Changing a nanobody against a DUF3892 domain-containing protein, step by step

The target is a DUF3892 domain-containing protein from Lentilactobacillus hilgardii; the sequence shown may be one domain of it.

Target sequence: MEYQIIAIHLNQRSKSKKITKVRLSNGEVQTAFLIAANLMNHDKYYYVIHDAASTKFPIKCDYTIYGTPFIKTVARDTNSKDDLLKLPKF
Starting nanobody: QVQLVEYGGGSVQAGGYLRLSCVASGSIFRTYILGWYRQAPGKERELVASINSSDIILYADSVKGRFTISRDNAKNTVYLQMNSLKPEDTAVYYCAALDRETLEIDYWGQGTQVTVSS

The structures and the binding outcomes here were all computed with a model, and none were measured. Residues are numbered sequentially along each chain as shown.

Step 1 combined I33Y in CDR1 with L98R in CDR3. Honestly, the double mutant looked like a large step backward in the predictions, so the starting design remained the running best. The binder's Ile33 had rested on the target's Phe33, and its Leu98 on the target's Thr68. The model could not place either replacement reliably. Tyrosine brings bulk and a polar hydroxyl to a greasy contact, which may have hurt, but the two changes cannot be separated.

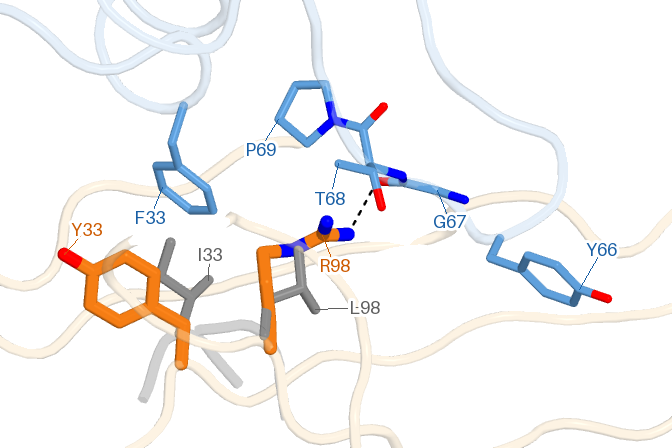
I33Y and L98R near the target's Phe33, Tyr66, Gly67, Thr68 and Pro69, with old side chains in gray, new ones in orange and target residues in blue. Only one of the repeated predictions is pictured each time, with dashes for its possible hydrogen bonds; the discussion ignores those that don't recur across predictions.

Step 2 paired I56T in CDR2 with L103I in CDR3. I56T and L103I / the target: unfavorable, by prediction. The running best was kept. The binder's Ile56 had packed against the target's Phe33 and Leu34, while Leu103 touched Ala32, Phe33 and Pro69. The new contacts were too uncertain to read. Threonine is more polar than isoleucine, a plausible handicap beside Phe33 and Leu34, whereas L103I only reshapes a greasy side chain.

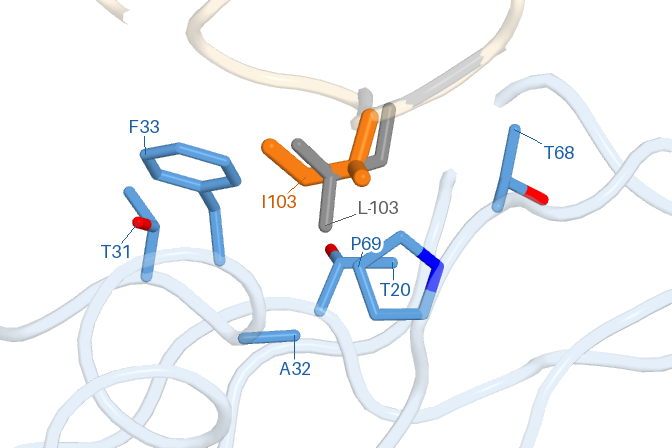
L103I near the target's Thr20, Thr31, Ala32, Phe33, Thr68 and Pro69.

Step 3 tried I56F together with I105Y in CDR3. With both introduced, the complex with the target was predicted to be much weaker, and neither change was carried forward. Ile56 had its contacts with the target's Phe33 and Leu34; Ile105 had sat against Tyr66 and Thr68. No trustworthy arrangement emerged for the new rings. Both are larger than isoleucine, so crowding is a reasonable guess.

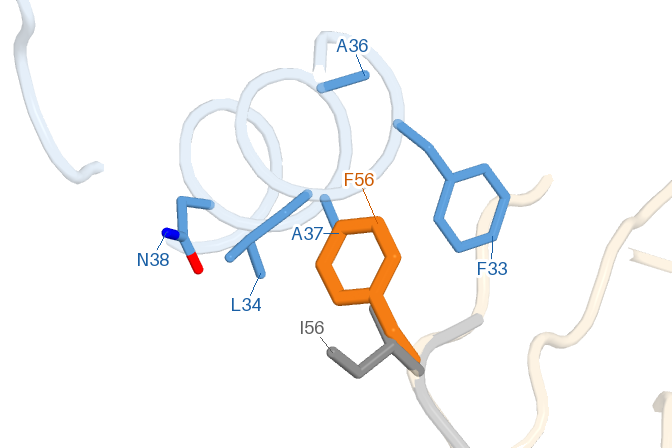
I56F, laid onto the earlier design's pose, near the target's Phe33, Leu34, Ala36, Ala37 and Asn38.

Step 4 took CDR2 alone, with I51A and I56V. Next to the running best, this variant was predicted to bind the target far worse, and it was dropped. The binder's Ile51 made only a marginal contact with the target's Phe33, while Ile56 packed on Phe33 and Leu34. Both replacements are greasy but smaller, so lost bulk may have mattered. The model left their contacts unresolved.

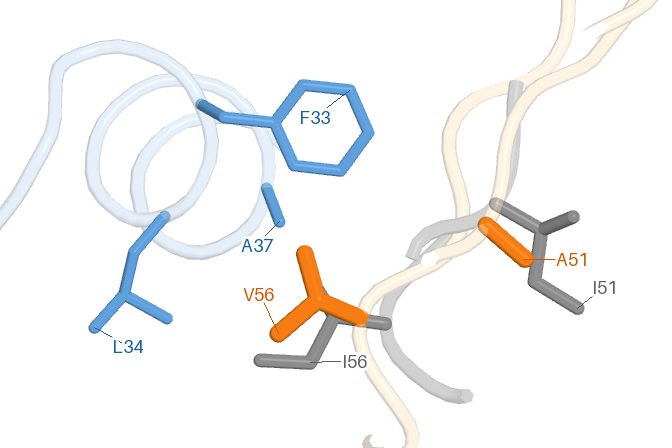
I51A and I56V near the target's Phe33, Leu34 and Ala37.

Step 5 joined I51L in CDR2 to D106N in CDR3. It is this variant whose binding to the target was assessed next, and that binding was predicted to be much weaker than that of the running best, which stayed unchanged. Asp106 had formed a salt bridge with the target's Arg13. Asparagine is similar in size but carries no charge, so it cannot keep that salt bridge. This probably contributed, though I51L may have done harm too.

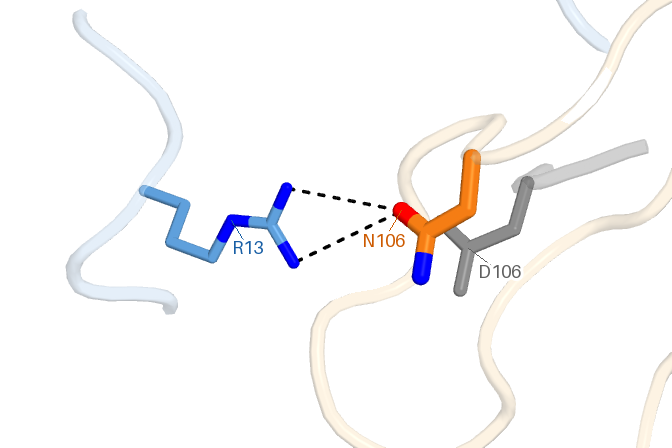
D106N near the target's Arg13.

Step 6 brought in I57L at the edge of CDR2 and E101V in CDR3. Together they appeared inconsequential for predicted binding, and the running best was retained. Leu57, like Ile57 before it, only grazed the target's Ala37. Glu101 had held a salt bridge with the target's Lys21; Val101 packed on Thr20 instead. Elsewhere, the binder's Thr102 lost its contacts with Arg13 and Glu104 its hydrogen bond to Asn11, while Ser50 gained packing on Phe33 and Leu58 on Pro69. These gains may have offset the losses.

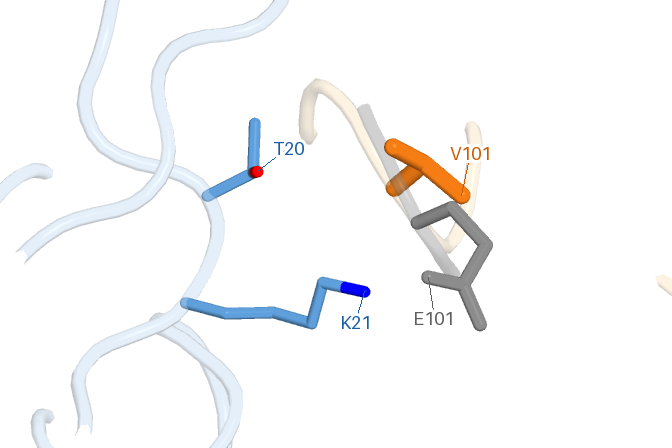
E101V near the target's Thr20 and Lys21.

Step 7 set I33T in CDR1 alongside I51F in CDR2. Honestly, this mutant looked like a large step backward in the predictions, and the running best stood. Ile33 had packed on the target's Phe33, which Ile51 barely reached. Threonine offers a more polar surface to that ring, a likely disadvantage, while phenylalanine adds bulk at position 51. Neither new side chain was placed with confidence.

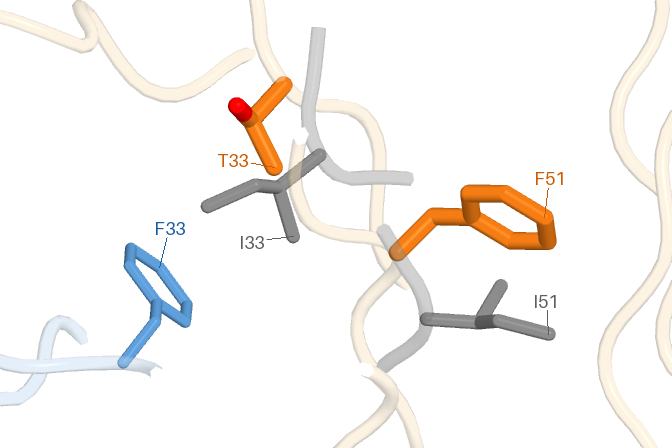
I33T and I51F near the target's Phe33.

Step 8 returned to the same greasy patch with I33K and I56L. I33K and I56L / the target: strongly unfavorable, by prediction. Nothing was carried forward. Ile33 had rested on the target's Phe33, and Ile56 on Phe33 and Leu34. Lysine puts a positive charge where the binder had offered a greasy surface, a probable mismatch. Leucine is a far milder change, but its effect was not isolated, and the new contacts stayed unclear.

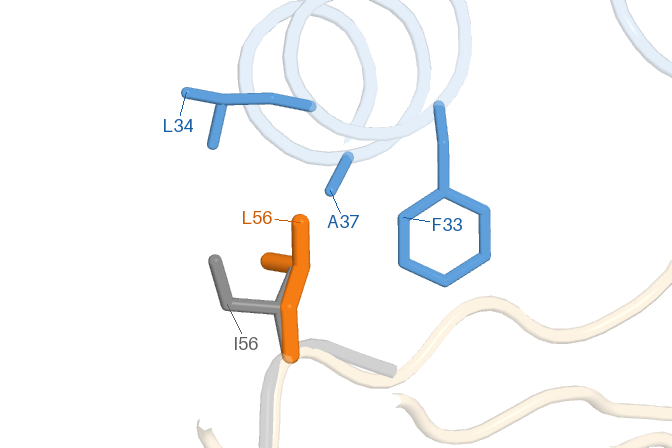
I56L, laid onto the earlier design's pose, near the target's Phe33, Leu34 and Ala37.

Step 9 coupled I51N in CDR2 with T102A in CDR3. When they were introduced, the complex with the target was predicted to be much weaker, so the running best held. Thr102 had hydrogen-bonded to the target's Arg13 and packed against it. Alanine's side chain cannot hydrogen-bond, which may explain part of the drop; asparagine also put a polar group at position 51. The modelled contacts of both were unreliable.

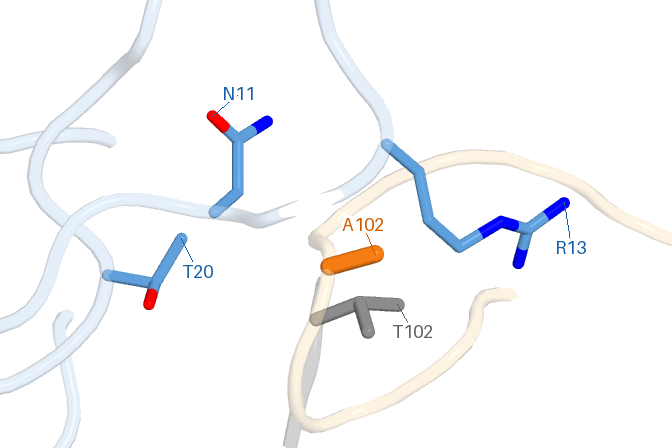
T102A near the target's Asn11, Arg13 and Thr20.

Step 10 altered CDR3 twice, with L98V and I105L. Next to the running best, the variant was predicted to bind the target worse, and it was set aside. Leu98 had packed on the target's Thr68, and Ile105 on Tyr66 and Thr68. Both replacements stay greasy, so polarity cannot be the reason; shape or size might be. The model gave no dependable view of the new contacts.

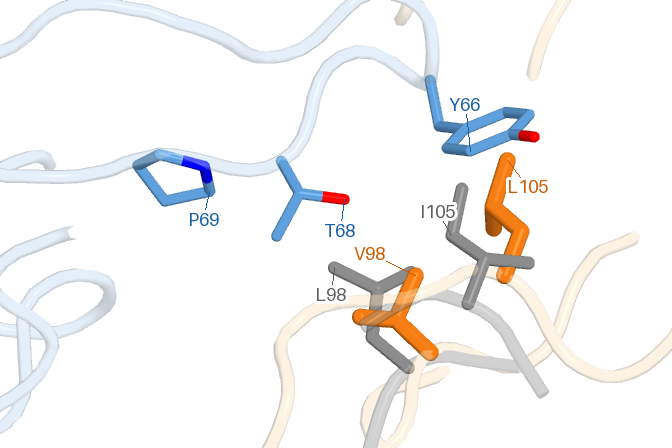
L98V and I105L near the target's Tyr66, Thr68 and Pro69.

Step 11 placed I51M and I56W in CDR2. It is this variant whose binding to the target was assessed, and that binding was predicted to be much weaker than that of the running best, which was kept. Ile56 had covered the target's Phe33 and Leu34, with Ile51 at the margin. Tryptophan is much larger than isoleucine and may not have fitted, but no clear placement was available to confirm this.

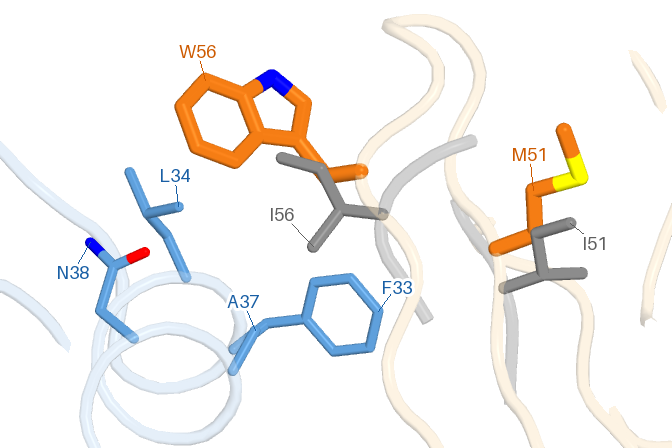
I51M and I56W near the target's Phe33, Leu34, Ala37 and Asn38.

Step 12 mixed I56L in CDR2 with I105Y in CDR3. The pair appeared strongly detrimental to predicted binding, and the running best did not change. Ile56 had touched the target's Phe33 and Leu34, and Ile105 its Tyr66 and Thr68. I56L preserves greasiness and approximate size, whereas I105Y adds bulk and a hydroxyl, so the latter is the easier suspect. That remains a guess, since the new contacts could not be trusted.

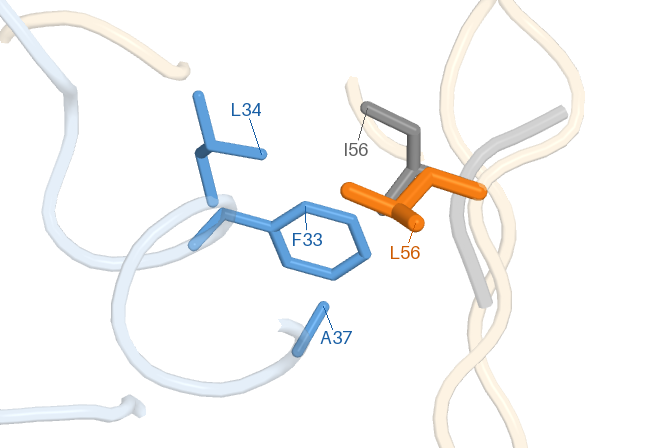
I56L near the target's Phe33, Leu34 and Ala37.

Step 13 matched L58Y in CDR2 with I105Y in CDR3. Honestly, this mutant looked like a large step backward in the predictions, and it was not kept. Leu58 had been a broad greasy contact, reaching the target's Phe33, Ala36, Ala37 and Met40, while Ile105 met Tyr66 and Thr68. Two larger, more polar side chains may have disturbed both areas, but the model did not settle where they went.

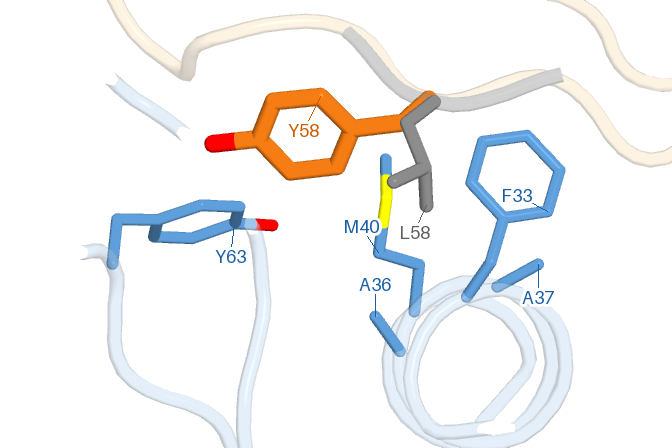
L58Y, laid onto the earlier design's pose, near the target's Phe33, Ala36, Ala37, Met40 and Tyr63.

Step 14 substituted L58G in CDR2 and I105L in CDR3. L58G and I105L / the target: strongly unfavorable, by prediction. The running best survived. Glycine has no side chain with which to replace Leu58's contacts to the target's Phe33, Ala36, Ala37 and Met40, which likely accounts for some of the loss. I105L may have added to it, and neither new contact was resolved.

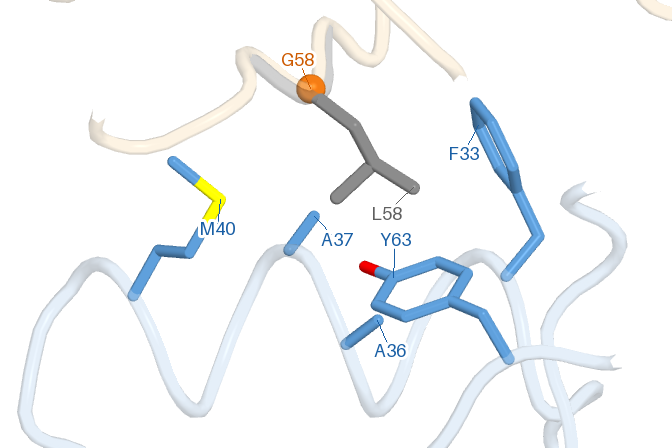
L58G, laid onto the earlier design's pose, near the target's Phe33, Ala36, Ala37, Met40 and Tyr63.

Step 15 united D55L in CDR2 with T102E in CDR3. With these in place, the complex with the target was predicted to be much tighter, and both changes entered the new running best. Position 55 had no steady target contact before or after. Thr102 had contacted only Arg13; Glu102 hydrogen-bonded to the target's His9 and Thr20 and to the backbone of Gln12, and packed on Asn11, Gln12 and Arg13. A longer, negatively charged side chain near Arg13 plausibly helped, although D55L was not tested apart.

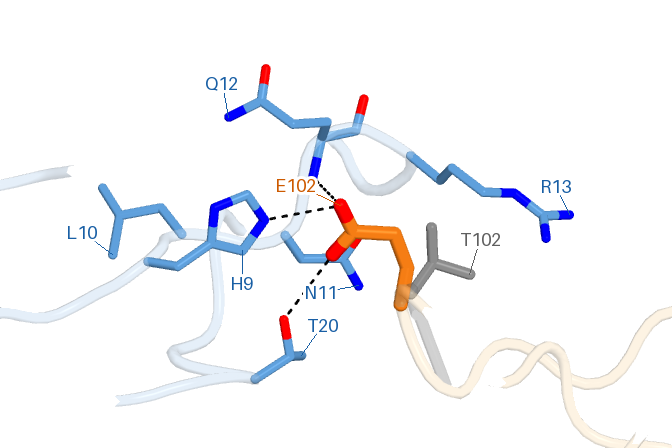
T102E near the target's His9, Leu10, Asn11, Gln12, Arg13 and Thr20.

Step 16 built on that design with L98R and R100I, both in CDR3. Next to the running best, the variant was predicted to bind the target far worse, and neither change was kept. Leu98 now only brushed the target's Pro69; Arg98 hydrogen-bonded to Thr68 and packed on it. Ile100 packed on Thr31, which Arg100 had barely met. Glu102, however, lost its hydrogen bonds to His9 and Thr20. That loss may matter, but the contacts do not clearly explain so large a drop.

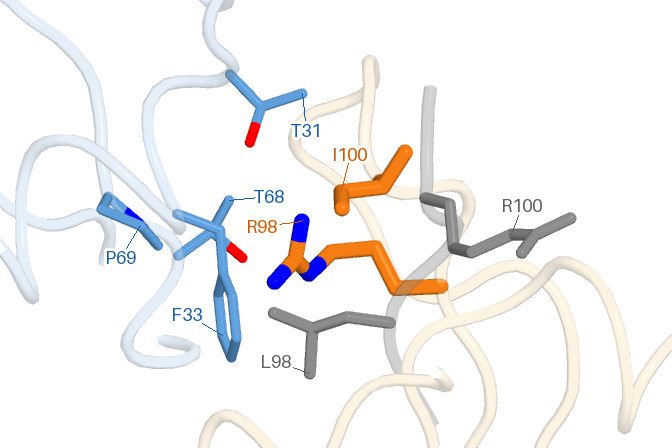
L98R and R100I near the target's Thr31, Phe33, Thr68 and Pro69.

Step 17 kept Arg100 and combined I57G in CDR2 with L98R in CDR3. It is this variant whose binding to the target was assessed, and that binding was predicted to be stronger than that of the running best, so both changes were adopted. Gly57 gave up a marginal contact with the target's Ala37. Arg98 again hydrogen-bonded to Thr68 and packed on it, while Arg100 now packed on Thr31. Glu102 lost the same two hydrogen bonds as in step 16, so that loss alone cannot account for the earlier result. Arg98's added polar contact may have helped, but I57G came with it.

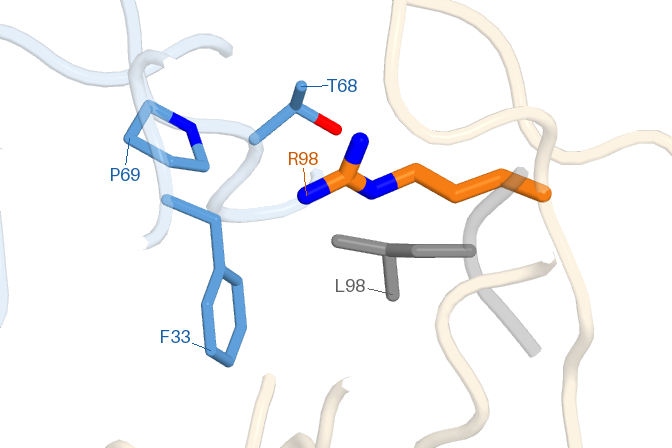
L98R near the target's Phe33, Thr68 and Pro69.

The overall best was the step 17 design, which carries D55L, I57G, L98R and T102E and was predicted to bind far better than the starting nanobody.

Final nanobody: QVQLVEYGGGSVQAGGYLRLSCVASGSIFRTYILGWYRQAPGKERELVASINSSLIGLYADSVKGRFTISRDNAKNTVYLQMNSLKPEDTAVYYCAARDREELEIDYWGQGTQVTVSS

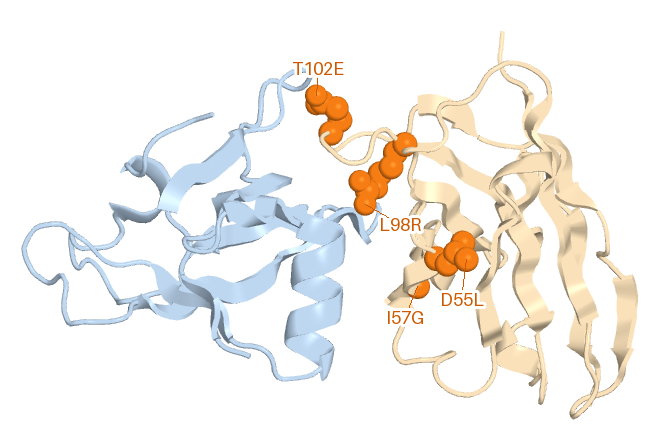
The whole final complex, with the target in pale blue, the nanobody in pale orange and the side chains that differ from the start as orange spheres.

What this target wants from a binder, according to the predictions, is a greasy patch beside a charged and polar one. Around the target's Phe33, they favor isoleucine at binder positions 33 and 56 and leucine at 58. Tyrosine, threonine and lysine at 33 all came with large losses, as did tyrosine and glycine at 58. At 56, even greasy substitutes accompanied losses, so greasiness alone does not seem to be enough. Ile51 barely touches the target, yet every variant that changed it fared far worse; it may support the loop, though each was tested with a partner.

Around Arg13, the predictions favor negative charge: Glu102 and Asp106 both form salt bridges with it in the final model. Alanine at 102 and asparagine at 106 are better avoided, with the caution that each was paired with a change at 51. Glu101 pairs with Lys21, but its replacement by valine, alongside I57L, made no predicted difference, so it looks less critical.

Near Thr68 and Tyr66, Arg98 is favored when Arg100 is kept and Gly57 is present; its own contribution was never isolated. Ile105 is best left alone, since both tyrosine and leucine there accompanied losses. Leu103 is also safer kept, though its one replacement was tested only with I56T. Position 57 seems tolerant, having accepted leucine without a predicted loss and glycine within a better design.